# Fitting a helical minibinder to an SMI1/KNR4 family protein

Our target is a bacterial SMI1/KNR4 family protein: MNNYQELLPTGYQWVKKQSIFGYEPFSQLQPWYLLSEEKIFWVHKNWRTDKKILVFAQRQDCDSLAGINFDENLNEFNEIYLIQGWTPEGFEIIETYKTFWEWFKSVIDDIQEWVEVE

We start from this 92-residue minibinder: SAEEIVEKIIEKLKKMYYEVEDRQNKVKLLKIIYYAKKFIYKANKGDKTAPNELKKAIELLEKFADSFDPERKKALLEIAEELKKIVKELEN

In silico complex, binder last:
């Protein structure tokens, strides 16, 4: 999507400006990575669904993806889906976060786990 | 090539990651995978420091192996020895 920059929520734009996220393999927020602009994708382009979810981040193991949920008119809902991709049935929504910030708090939990394993 | 061998090692580590139930051991495997992936990225760009990333992966393999069951411990230490051979070849 050539114009997805306008669809990304304010929280995403702020985080990106702070250079807090990195791209595989150089993420400062291990195990999470932002997808580069050319790798951001719509779920309905990859899997059989009518859901409009724009995927913008992934975990190092590629098990978990984060995507922004939209209605059919591409109005932002601010909901973030935690998605397990490439399942036998296509993909599976594992969690829903009310806002970008609630999802980002879960990223901090994942970072804490990463940092504290010794 | 060194990159191809390390890619196969990453696949072995990913398989182990999915089999292991302990969360801390899963994260330990992700840390090893991180440095192995970093090696491939640097090696593909001709970065001379690429072998240093494998040295970090080796250090973690040896540090973390004791927290796994005996069969996985053996596999992790065998991977560490395999990576040591690669580093030796790359530095000479």
């Amino acid at each position: 999507m050539n114009n997805y920059q306008e669809l990304l929520p304010t929280g995403y734009q702020w985080v990106k400006k702070q250079s807090i996220f990195g791209y595989e393999p150089f993420s400062q927020l291990q195990p999470w990575y932002l997808l580069s602009e050319e790798k951001i994708f719509w779920v309905h382009k990859n899997w059989r669904t009518d859901k409009k979810i724009l995927v913008f981040a992934q975990r190092q193991d590629c098990d978990s993806l984060a995507g922004i949920n939209f209605d059919e008119n591409l109005n932002e809902f601010n909901e973030i889906y935690l998605i397990q991709g490439w399942t036998p049935e296509g993909f599976e929504i594992i969690e829903t976060y009310k806002t970008f910030w609630e999802w980002f708090k879960s990223v901090i939990d994942d970072i804490q786990e990463w940092v504290e394993v010794e | 090539s060194a990159e191809e061998i390390v890619e196969k090692i990453i696949e072995k580590l990913k398989k182990m990651y999915y089999e292991v139930e302990d969360r801390q051991n899963k994260v330990k495997l992700l840390k090893i995978i991180y440095y192995a992936k970093k090696f491939i990225y640097k090696a593909n760009k001709g970065d001379k420091t690429a072998p240093n990333e494998l040295k970090k992966a080796i250090e973690l393999l040896e540090k973390f192996a004791d927290s796994f069951d005996p069969e996985r411990k053996k596999a992790l230490l065998e991977i560490a020895e395999e990576l040591k051979k690669i580093v030796k070849e790359l530095e000479n």

Let's walk across the site. The target offers a loop bearing Pro25 and Phe26, a largely polar stretch from Gln60 to Ser64, and a helix carrying Glu113 and Trp114, followed by Val117 and Glu118. The binder's second helix makes most of the contacts, flanked by its first and third.

Every structure and binding effect here is computed, and none has been measured. Each trial changes the best design so far, our baseline. Residues are the binder's unless I assign them to the target.

## The binding face and its edges

We begin with p.Tyr17Lys/p.Val27Tyr/p.Ile33Glu, after which the binder is predicted to hold the target more loosely than the baseline does. Tyr17 originally hydrogen-bonds to target Asp61, Val27 nestles against target Glu113, Trp114 and Val117, and Ile33 grazes target Gln60. Tyrosine may crowd the valine's niche, but the variant has no reliable placement, so we cannot single out a cause.

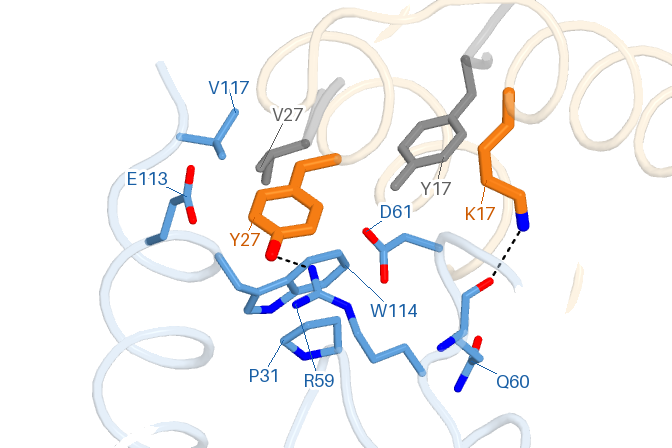
Changes p.Val27Tyr/p.Tyr17Lys, with old side chains gray, new ones orange, and target residues including Asp61, Glu113 and Trp114 blue. The close-ups each come from a single predicted structure, whose polar contacts are dashed; the text follows the consensus of the predictions, so the two can differ.

There is reason to expect that p.Lys31Val/p.Tyr34Ser/p.Tyr41Val makes binding much weaker. In the baseline, Lys31 and Tyr34 lean on target Trp114, while Tyr41 covers target Pro25 and Phe26. The new arrangement is uncertain, but shortening all three plausibly strips much of the second helix's gripping surface.

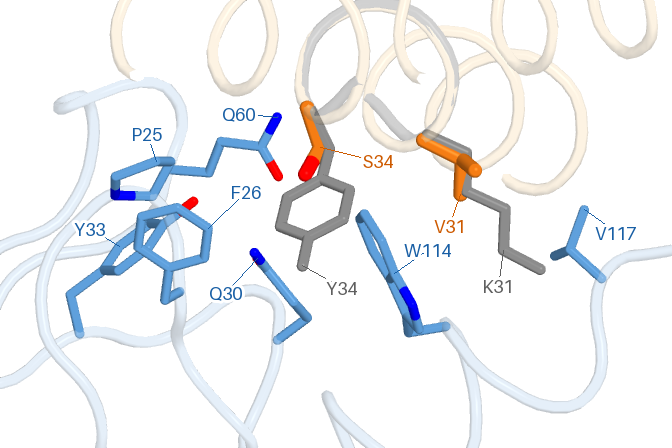
Changes p.Tyr34Ser/p.Lys31Val, overlaid on the earlier pose, near target Gln30 and Trp114.

We try p.Tyr17Phe/p.Lys31Leu/p.Lys63Ile, and modelled binding drops sharply. Phenylalanine lacks Tyr17's hydroxyl, and leucine cannot reproduce Lys31's hydrogen bonds to the target backbone at Trp114 and Val117. Lys63 only brushes target Glu118. Lost hydrogen bonding is a reasonable suspect, though no dependable complex emerges.

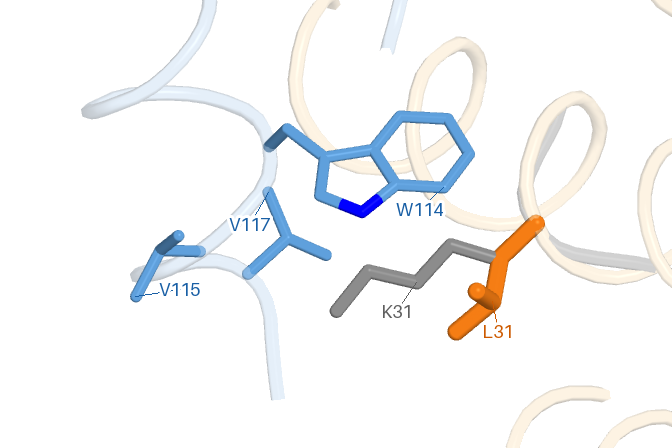
Change p.Lys31Leu, overlaid on the earlier pose, beside target Trp114 and Val117.

If tested, p.Phe64Arg is expected to come out behind the baseline. Phe64, on the third helix, rests against target Glu118. Arginine might seem a natural partner for glutamate, but no trustworthy pose shows such a pairing. We still have our starting design.

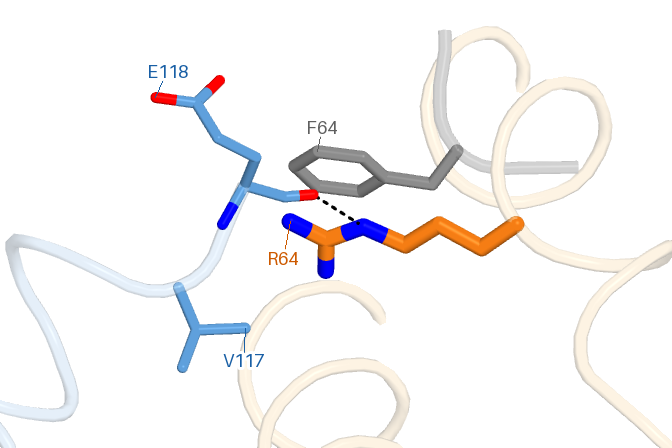
Change p.Phe64Arg beside target Val117 and Glu118.

## The middle of the second helix

After p.Leu30Ile, the predicted grip is about as tight as the baseline's. Leu30 touches target Gln60 and Trp114, and its backbone hydrogen-bonds to that glutamine. Isoleucine keeps only the tryptophan contact, while Lys63 settles against target Glu118, perhaps compensating. We stay with leucine.

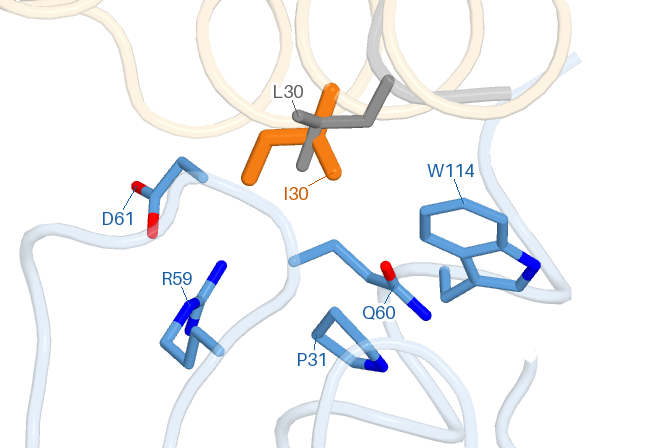
Change p.Leu30Ile near target Gln60 and Trp114.

We can expect p.Leu30Gly to make binding much stronger. Glycine gives up leucine's contacts and merely skims target Asp61 and Trp114. Around it, Lys14 gains a salt bridge to target Asp63, Tyr18 meets target Gln84, and Ile33 meets target Asp61, although Tyr17 and Tyr18 lose hydrogen bonds to the target's aspartates. Glycine usually costs helix stability, but removing this side chain may let the surrounding surface seat better. This becomes our baseline.

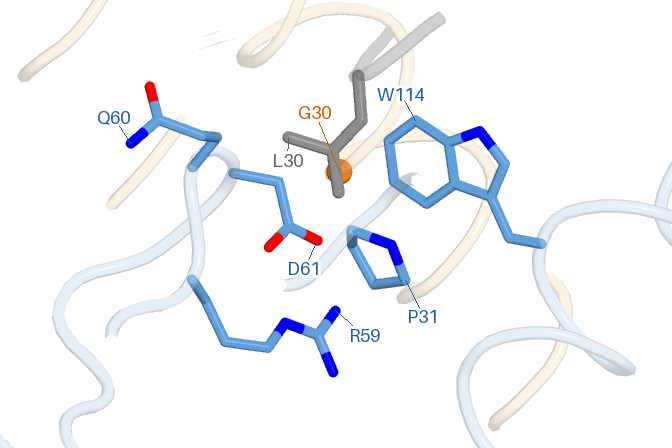
Change p.Leu30Gly near target Gln60, Asp61 and Trp114.

Next we try p.Lys31Asn, and computed binding falls steeply. Asparagine still touches target Trp114, but the hydrogen bonds to the target backbone disappear. It is probably too short to reach the carbonyls that lysine finds, so polarity alone seems insufficient.

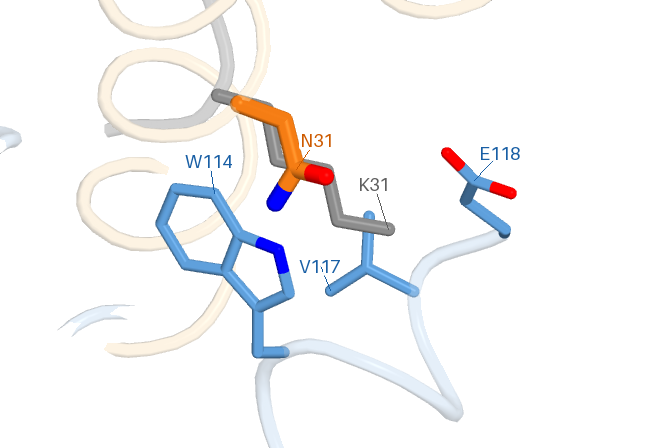
Change p.Lys31Asn beside target Trp114, Val117 and Glu118.

Put to the test, p.Lys28Met/p.Lys38Leu/p.Phe64Lys is predicted to finish far behind the baseline. Position 28 shifts from target Val117 to Glu118, while positions 38 and 64 keep their partners. Elsewhere, Tyr34 loses its packing against target Phe26 and Gln30, and Lys37 leaves that same phenylalanine. Those indirect losses may matter, but we cannot assign them to one change.

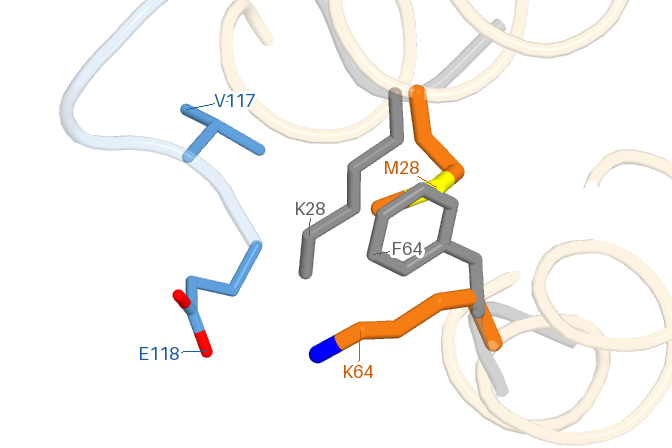
Changes p.Lys28Met/p.Phe64Lys beside target Val117 and Glu118.

## Around the target's Phe26 loop

After p.Lys38Phe, the modelled binder holds on more loosely. The ring keeps lysine's contact with target Phe26 and adds target Pro25, but Tyr41 loses a hydrogen bond to target Glu24. The extra packing apparently fails to repay the disturbance.

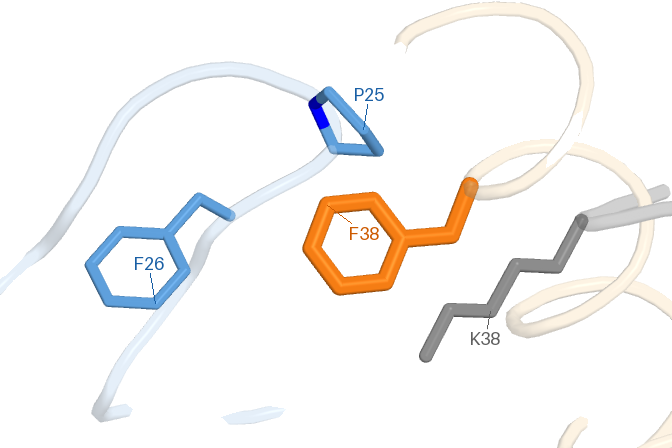
Change p.Lys38Phe beside target Pro25 and Phe26.

For p.Arg23Lys/p.Val27Tyr/p.Tyr34Phe, the expectation is much weaker binding. In the baseline, Arg23 forms a salt bridge with target Glu113, Val27 lies against that glutamate, and Tyr34 hydrogen-bonds to target Gln30. The variant cannot be placed with confidence. The missing hydroxyl, the shorter cation or the bulk at position 27 could each contribute.

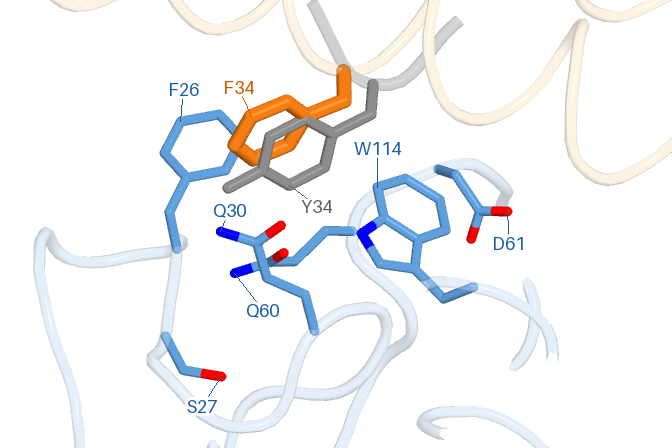
Change p.Tyr34Phe among target Phe26, Gln30, Gln60 and Trp114.

We try p.Lys37Leu, and binding drops markedly in the model. Lysine lies along target Phe26, whereas leucine meets target Gln60 instead, and Tyr41 again loses its bond to target Glu24. A branched side chain may be a poor substitute for lysine's long, charged one.

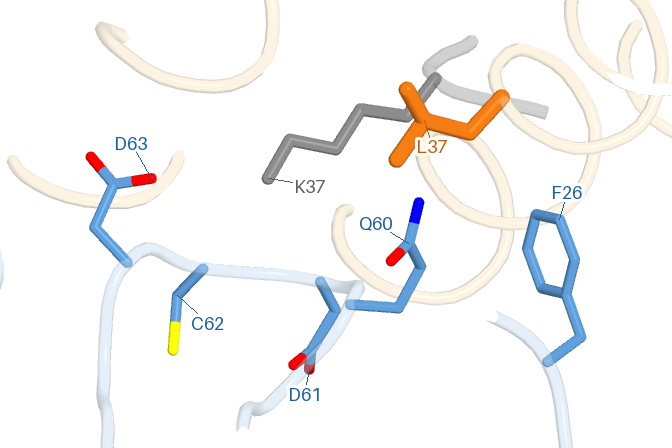
Change p.Lys37Leu near target Phe26, Gln60 and Asp63.

A test of p.Lys37Ala is expected to put it far behind the baseline. Alanine hardly reaches target Phe26 or Gln60, and no other contacts shift. Together with leucine, this suggests that lysine's reach and its charge near the target's acidic loop both matter.

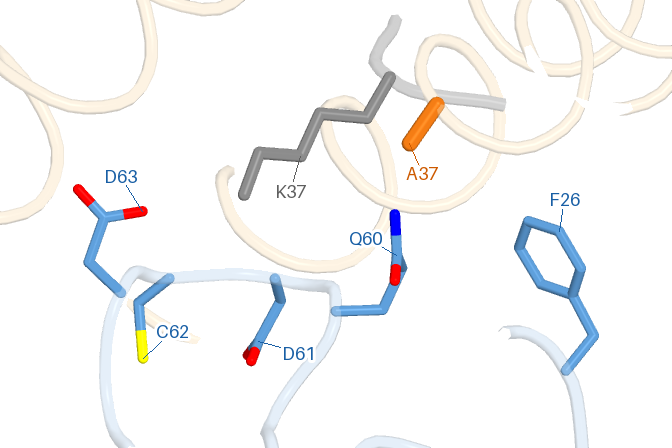
Change p.Lys37Ala near target Phe26, Gln60 and Asp63.

## The target's Asp63 region and the neighbouring loop

After p.Glu3Lys/p.Lys14Ile/p.Ile86Val, the binder is predicted to hold on far more tightly. Position 14, on the first helix, trades its salt bridge with target Asp63 for packing against it. One turn along, Tyr18 gains contact with target Cys62 and hydrogen bonds to target Ser64, including its backbone. Positions 3 and 86 make no lasting target contact before or after. We carry all three changes forward.

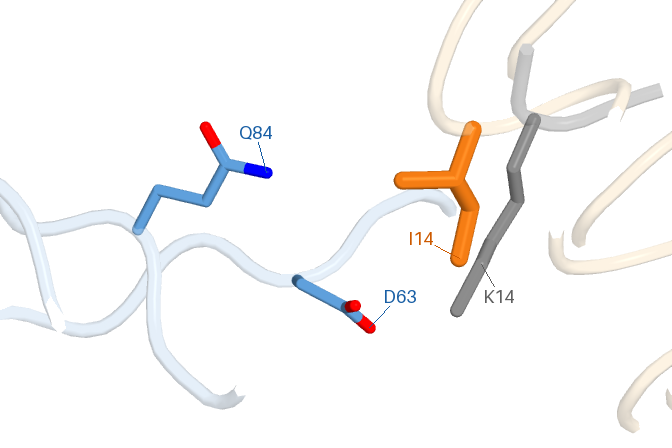
Change p.Lys14Ile beside target Asp63 and Gln84.

There are grounds to expect that p.Tyr41Arg weakens binding greatly. Arginine gains a salt bridge to target Glu24 and a hydrogen bond to target Gln60, but abandons target Pro25 and Phe26. Tyr34 and Lys37 also lose that phenylalanine. I infer that covering this nonpolar patch is worth more than the new polar contacts.

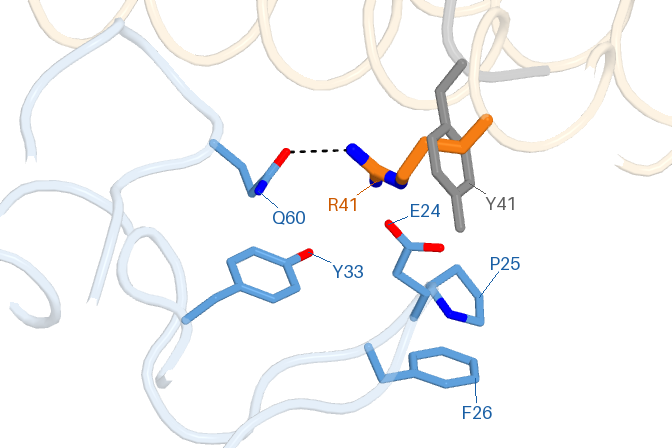
Change p.Tyr41Arg near target Glu24, Pro25, Phe26 and Gln60.

Now we try p.Ile14Lys, and predicted binding drops. The salt bridge to target Asp63 returns, but Tyr18 loses its contacts with target Cys62 and Ser64. This reversal isolates a contribution from Ile14, which may work by helping its neighbour settle. We keep isoleucine.

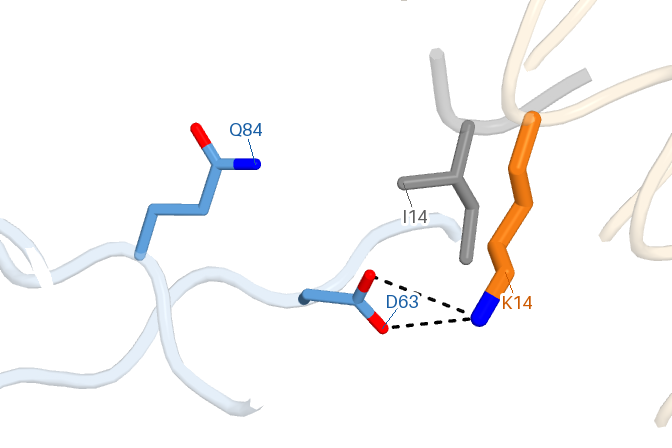
Change p.Ile14Lys beside target Asp63 and Gln84.

## Beside the target's Trp114

If p.Lys31Leu is tested, the prediction puts it far behind the baseline. Lysine lays its carbon chain on target Trp114 and hydrogen-bonds to backbone at the end of that helix. Leucine offers only the greasy half of this arrangement, which may explain why no convincing pose appears.

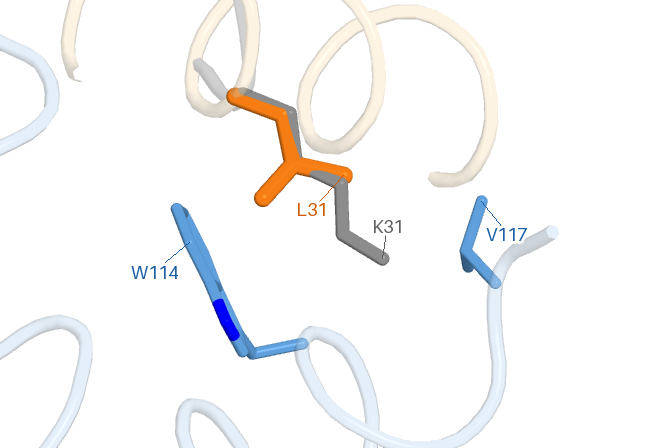
Change p.Lys31Leu, overlaid on the earlier pose, near target Trp114 and Val117.

After p.Gly30Leu, the computed grip is much looser. Leucine recovers its backbone hydrogen bond to target Gln60 and its packing against target Trp114. However, Ile14 leaves target Asp63, and Tyr18 loses its bonds to target Ser64. Again, bulk here seems to keep the first helix from seating.

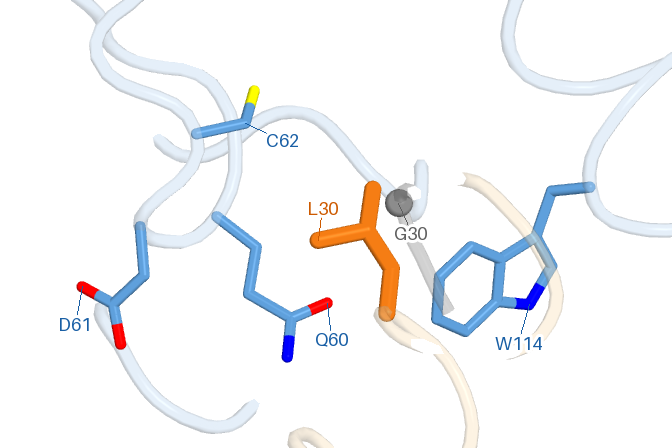
Change p.Gly30Leu among target Gln60, Asp61, Cys62 and Trp114.

We have reason to expect much weaker binding from p.Ile14Leu/p.Lys28Arg/p.Lys31Asn. Position 14 moves from target Asp63 to Cys62, and position 28 exchanges target Val117 for a bond to the target backbone at Glu118. Asn31 lacks lysine's hydrogen bonds, and Tyr18 loses part of its hold. Asparagine alone was costly earlier, making it a likely contributor.

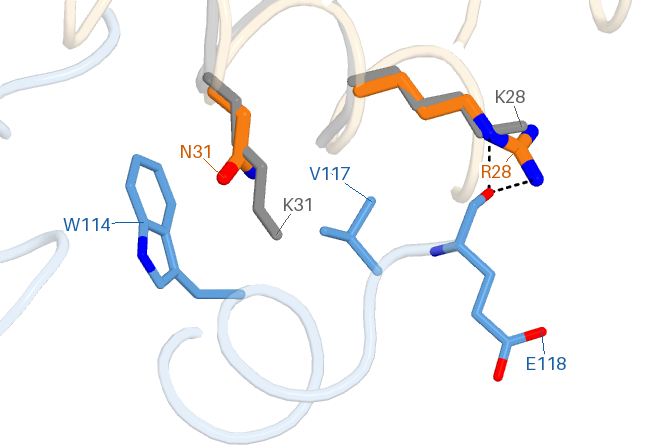
Changes p.Lys31Asn/p.Lys28Arg beside target Trp114, Val117 and Glu118.

## The whole interface

Our best design carries p.Glu3Lys/p.Lys14Ile/p.Leu30Gly/p.Ile86Val. It has a confidently modelled interface and is predicted to bind far better than the start.

Its sequence is: SAKEIVEKIIEKLIKMYYEVEDRQNKVKLGKIIYYAKKFIYKANKGDKTAPNELKKAIELLEKFADSFDPERKKALLEIAEELKKVVKELEN

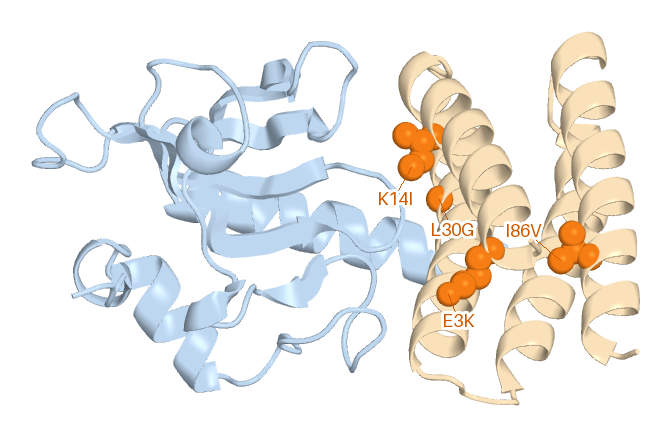
The final complex, with the target pale blue, the binder pale orange, and side chains differing from the start as orange spheres.

So what does this target want? The predictions favor glycine at position 30 and isoleucine at 14, apparently letting Tyr18 reach target Ser64. They favor lysine at 31, bonding to the target backbone, and at 37, which in this design touches target Phe26 and pairs with target Asp63. They also favor aromatic rings at 41, over target Pro25 and Phe26, and at 64, against target Glu118. Val27 and Tyr34 look worth keeping, though neither was changed alone.

The predictions argue against bulk at 30, phenylalanine at 38, and shorter, neutral side chains at 31 or 37. And be wary of trading packing for a salt bridge: at both 14 and 41, that exchange weakens modelled binding.